The target was the copper chaperone CopZ from Bacteroides.

Target sequence: MKTKLILSVFAIFFAINTVSAKEIKSLTLKVEDMMCEIHEAKITNMLRFEKGVKEIKTDVPSRIVIIKYDAEKNTPEKLIKSFEKVKCTAVLVPDTTEKKTDK

Starting nanobody, numbered sequentially along the chain: EVQLVESGGGLVQPGRSLTLSCAASGFTFSEYDMGWYRQAPGKQRELVAAIDDPGGNYADSVKGRFTISRDNAKNSIYLQMNSLRPEDTALYYCAAVLPRSPITYWGQGTQVTVSS

A model of the two together, with the target as the first chain:
Amino acid sequence: MKTKLILSVFAIFFAINTVSAKEIKSLTLKVEDMMCEIHEAKITNMLRFEKGVKEIKTDVPSRIVIIKYDAEKNTPEKLIKSFEKVKCTAVLVPDTTEKKTDK
Amino acid sequence: EVQLVESGGGLVQPGRSLTLSCAASGFTFSEYDMGWYRQAPGKQRELVAAIDDPGGNYADSVKGRFTISRDNAKNSIYLQMNSLRPEDTALYYCAAVLPRSPITYWGQGTQVTVSS
């Protein structure tokens, strides 16, 4: 009886956590406007306040911003648009790990 | 002509506080992104803090100890430096940039020395 109750509670807890973890996605953007560390800092600070953002990586020389985010709380389109808050334009970098047939 | 004039540097003991000021002129203050950089001997210049809305953005080494602020009426930014450490010893520069511009305007720098 105790074992069945423990397994039931444990299964419910795992199911809830698994659903949340499955929705973390990565977005890679080119931000030509990120030309110095002050620009980088404004971008990073802006992104920290966007819903669901979990990790931010930036590289000023390459102009690349990589965002890991909770897909339940945000979308690539909203994240790209958020760069307008800091007077930047972000462009999606095609994912080389995702193969596409001729389109 | 863009001009940035830093002040408030000096010699202080570890654990003490110091406030740096940067007076700006020659531009529309609200159009520029501004921050503080520092350069220690033999090291590269690094961003310490940048003005943002809300608040500021900070290097990890100074988070929780340093606070950047802006006073638009005085066309000035400030850096409040608390709990100073010897590794904070550096020449501190005020900097201003426009969005979408590679050009950075610099002040002359103000020396901060933290020593027993």

All structures and effects on binding were computed rather than measured, with each outcome reflecting how a structure prediction model judged the interface.

The first step, V97→E in the binder's CDR3, ranked far worse than the starting design. The valine had rested against target C36, I38 and H39, whereas the glutamate variant could not be placed on the target with confidence. A likely reason was the cost of burying a charge against a largely nonpolar patch. The starting design remained the parent, the running best on which each new swap was made.

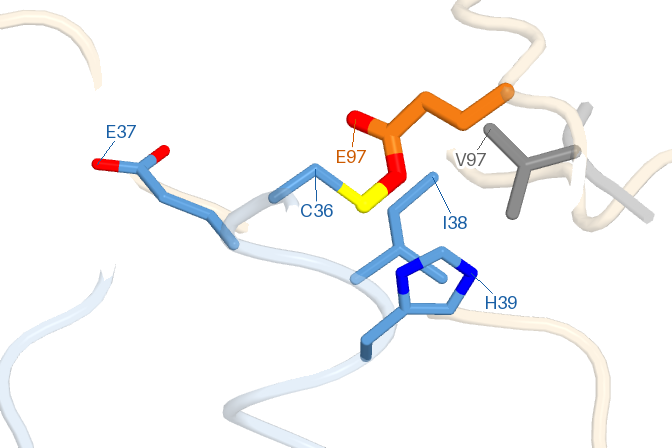
The V97→E swap beside target C36, E37, I38 and H39, with the old side chain in gray, the new one in orange and target residues in blue. In every panel, a dashed line is a polar contact in that particular model; the text follows the consensus of the predictions, so the two can differ.

P102→D, also in CDR3, left the prediction about level. Proline had packed against target M35, while aspartate only grazed M35 and R63. An acid near an arginine might suggest a salt bridge, but none appeared in the model, and the swap was not kept.

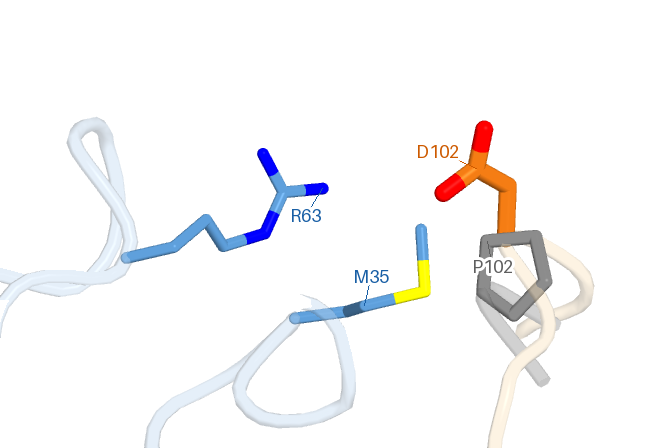
Binder P102→D with target M35 and R63.

In CDR2, G56→A came out ahead in the prediction. Both residues made only glancing contact with target N45, and binder N57 stopped packing against that asparagine, so the contacts did not explain the gain. Alanine allows fewer backbone conformations than glycine and may have steadied the loop. This variant became the parent.

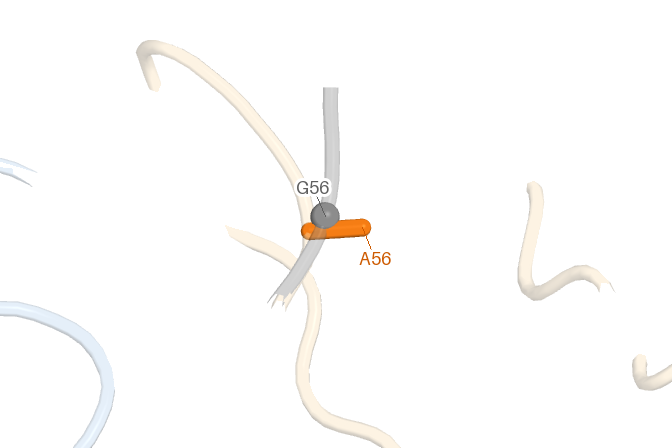
A close view of G56→A in the binder.

The next step, D52→S in the same loop, was predicted to strengthen binding. Aspartate had lain against target K42 in the parent, and serine did the same, while binder P54 lost its contact with target F49. No new interaction accounted for the improvement, though a small neutral side chain may have been easier to shield from water than a carboxylate. S52 was carried forward with A56.

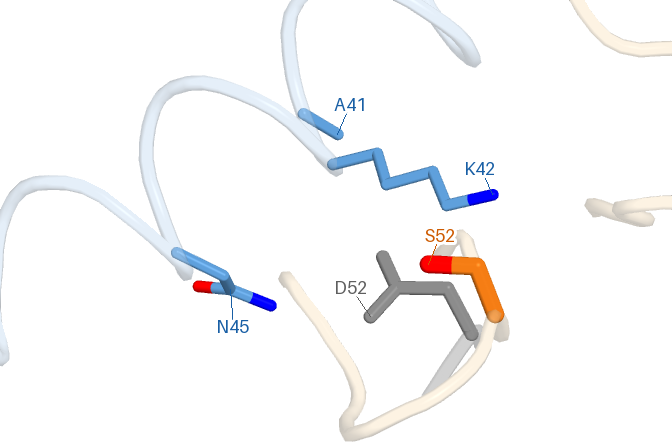
Binder D52→S alongside target A41, K42 and N45.

Back in CDR3, R100→S ranked worse than this new parent. The arginine had leaned on target D33 and hydrogen-bonded to the backbone of target K87, both in loops. Serine scarcely reached either, and a hydrogen bond from the backbone of binder A56 to target N45 also disappeared. Arginine's length and positive charge probably suited a site offering an acid and an accessible backbone, and R100 stayed.

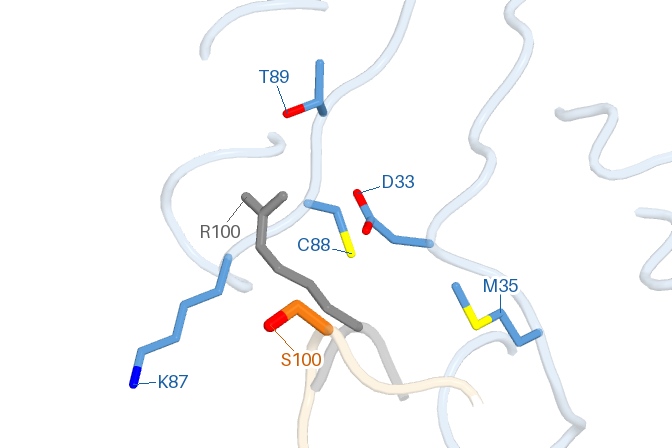
The R100→S swap among target D33, M35, K87, C88 and T89.

At the same position, R100→G fell far behind the parent in the prediction. Glycine gave up the arginine's contacts and merely brushed target M35 and H39. Binder A50 and V97 gained packing against target I38 and H39, respectively, but the backbone hydrogen bonds from binder A56 to target N45 and from binder L98 to target H39 were lost. Added flexibility in CDR3 could explain why glycine cost more than serine.

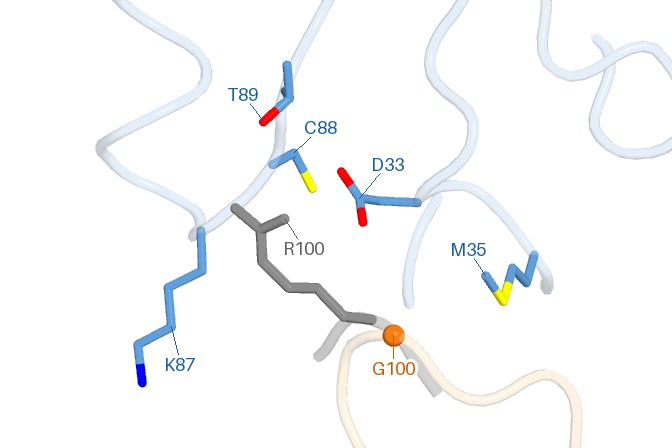
Binder R100→G, shown with target D33, M35, K87, C88 and T89.

L98→T was computed to be strongly unfavorable. This CDR3 position bonded to target H39 through its backbone, and threonine preserved that bond. Elsewhere, binder V97 gained contact with H39, but binder R100 no longer packed against target D33, and binder A56 lost its bond to target N45. Threonine is polar and branches close to the backbone, so it may have altered a loop shape that leucine supported.

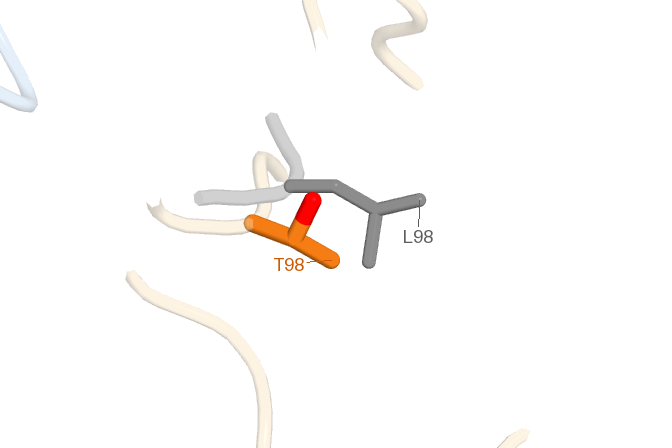
A close view of L98→T in the binder.

In CDR1, G35→Q ranked far worse than the parent. Glycine had been just within reach of target I38, and with glutamine the model found no reliable arrangement of the complex. A residue with little contact can still matter for the space it leaves, and here a long polar side chain probably intruded on the room that I38 needed.

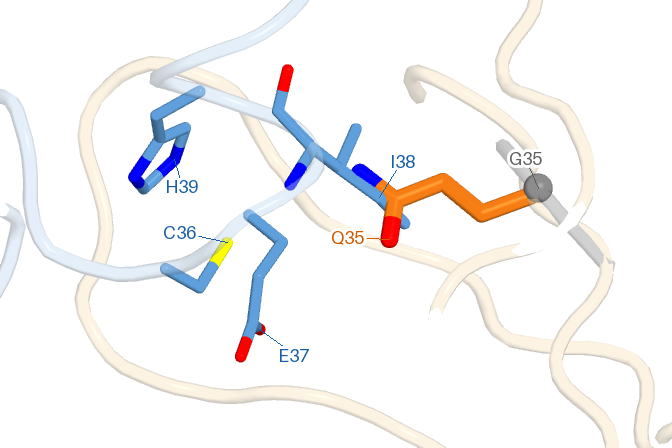
The G35→Q variant laid onto the parent's pose, with target C36, E37, I38 and H39.

The swap P102→L was predicted to weaken binding greatly. Leucine sat against target M35 just as proline had, so the contacts offered no explanation. Since aspartate had been tolerated here, a strict need for the proline ring seemed unlikely. Leucine's nonpolar bulk may instead have fitted this part of CDR3 poorly.

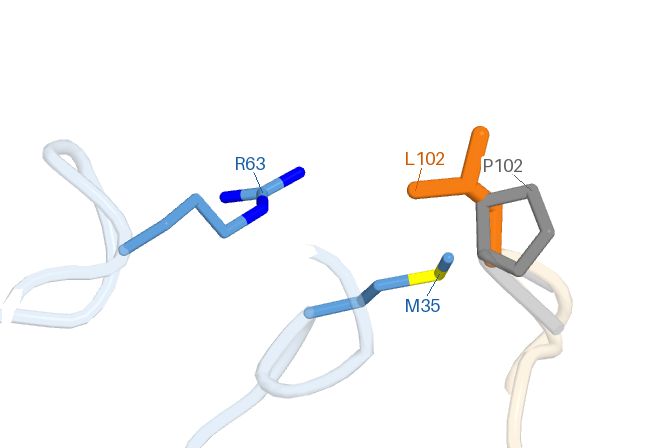
Binder P102→L next to target M35 and R63.

G35→A came out behind in the prediction. The added methyl group turned a marginal contact with target I38 into packing, and binder V97 picked up target H39. Target N45 gained a backbone hydrogen bond from binder P54 but lost its bonds to binder A56 and N57. Together with the glutamine result, this suggested that even a small side chain at position 35 shifted how the binder sat.

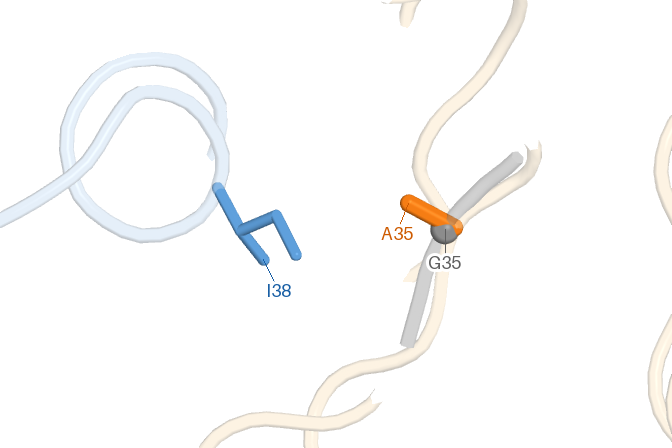
The G35→A swap beside target I38.

At the base of CDR3, A95→L was computed to be highly unfavorable. Leucine pressed against target I38, which alanine had hardly touched, and binder V97 again gained contact with target H39. As in the previous step, binder A56 and N57 lost their hydrogen bonds to target N45. The shared pattern suggested that extra bulk near I38 came at the expense of CDR2's hold on the target helix.

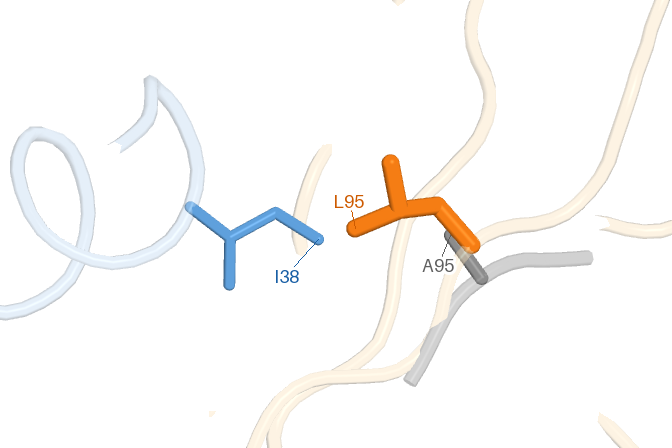
Binder A95→L with target I38.

With S101→I in CDR3, the design ranked far worse. Serine and isoleucine alike only skimmed target M35 and H39, and the one new contact was between binder P54 and target M46. These contacts left the drop unexplained, although a branched, nonpolar residue may have suited the loop's conformation poorly.

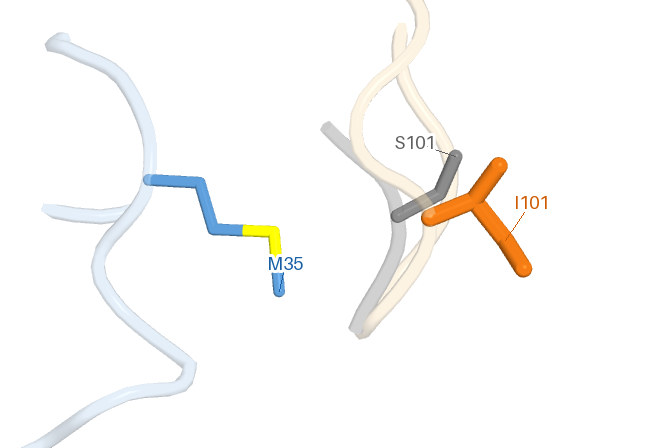
The S101→I swap near target M35.

V97→L came out far behind in the prediction. In the parent, valine nestled against target C36 and I38, but the leucine variant gave no trustworthy binding geometry. Leucine kept the nonpolar character and added only one carbon, so charge could not be the whole story at this position. Both leucine and glutamate extend farther than valine, which pointed to a tight limit on size and shape.

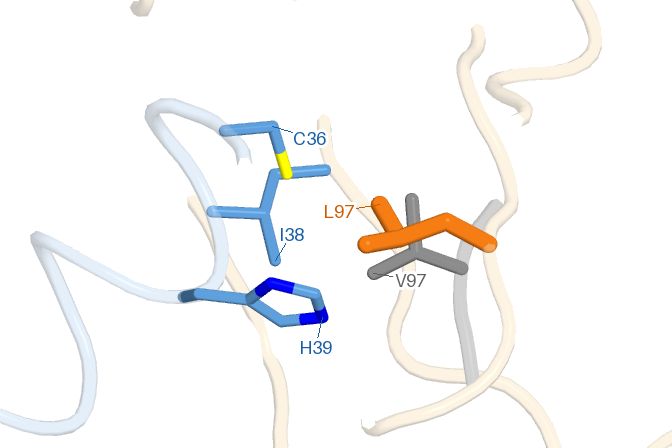
Binder V97→L with target C36, I38 and H39.

In CDR2, A56→T made no appreciable difference to the ranking. Alanine's backbone had hydrogen-bonded to target N45, whereas threonine made only faint contact, and binder N57 lost its bond to N45 as well. Losing these bonds was therefore not always costly, a reason not to blame them alone for the results at positions 35 and 95. The parent kept A56.

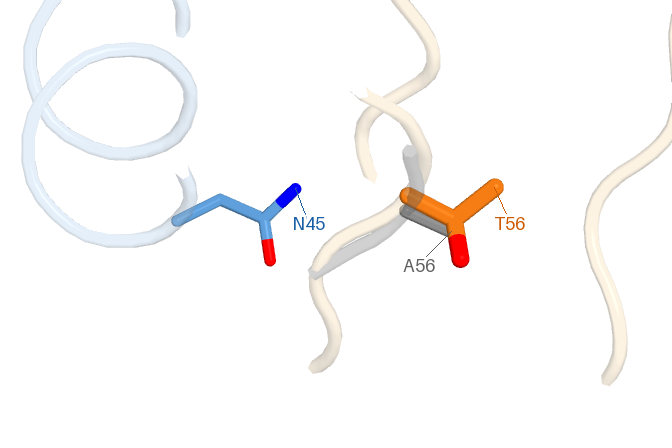
The A56→T swap beside target N45.

The binder swap D33→K, in CDR1, was predicted to weaken binding sharply. Aspartate had packed against target K42 and formed a salt bridge with it, and after the swap the complex could no longer be modelled with confidence. Replacing an attractive pair with two neighboring positive charges was the most plausible cause. The parent was unchanged.

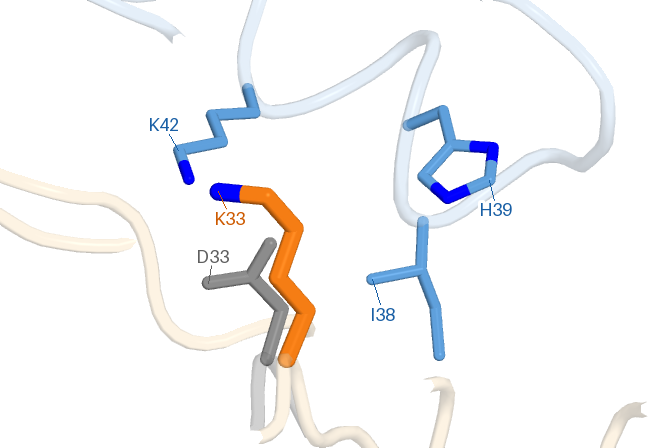
The binder's D33→K variant laid onto the parent's pose, with target I38, H39 and K42.

P54→Y, in CDR2, ranked better than the parent. Proline had held no consistent contact with the target, while tyrosine lay against target K42, N45, M46 and V86 and made a backbone hydrogen bond to N45. Its broad ring probably suited this helical surface, where methionine, valine and the hydrocarbon stem of lysine offered nonpolar packing. The swap was kept.

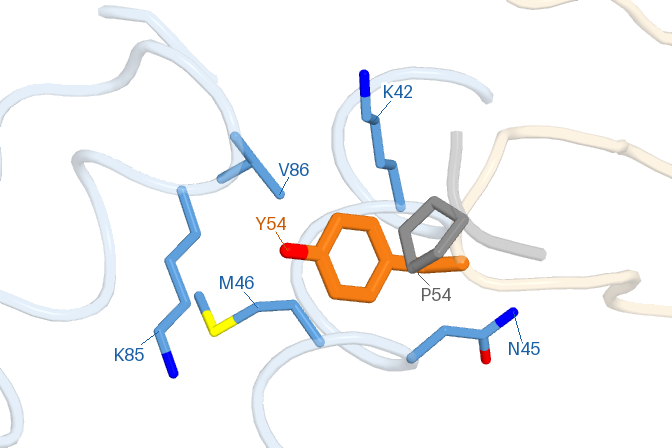
Binder P54→Y among target K42, N45, M46, K85 and V86.

The best design overall carried D52→S + P54→Y + G56→A and ranked far better than the start, with a confidently predicted interface.

Its sequence was: EVQLVESGGGLVQPGRSLTLSCAASGFTFSEYDMGWYRQAPGKQRELVAAISDYGANYADSVKGRFTISRDNAKNSIYLQMNSLRPEDTALYYCAAVLPRSPITYWGQGTQVTVSS

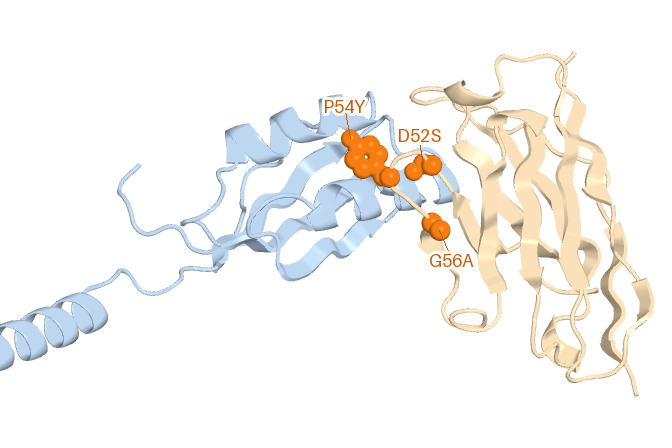
The whole final complex, with the target in pale blue, the binder in pale orange and the side chains that differ from the start as orange spheres.

Taken together, the predictions favored a binder that fitted closely around target C36, I38 and H39 without crowding them. That meant compact, nonpolar V97, with G35 and A95 leaving room for I38. In the final model, binder framework residues Y37 and L47 also met target E37, though neither was varied. Target K42 called for an acidic partner, supplied by binder D33 and joined by D53. Nearby in CDR2, the predictions preferred a small neutral serine at 52, an aromatic ring at 54 reaching target M46 and V86, and alanine at 56, where threonine did about as well.

In CDR3, they favored keeping L98, S101 and the long, positive R100, which reached target D33 and K87, while either proline or aspartate served at 102. The changes to avoid were a positive charge at binder position 33, larger side chains at 35, 95 or 97, a short residue at 100, threonine at 98, and bulky nonpolar residues at 101 or 102. Added packing was favorable on the target surface around M46, but around I38 the predictions consistently preferred the smaller binder residue.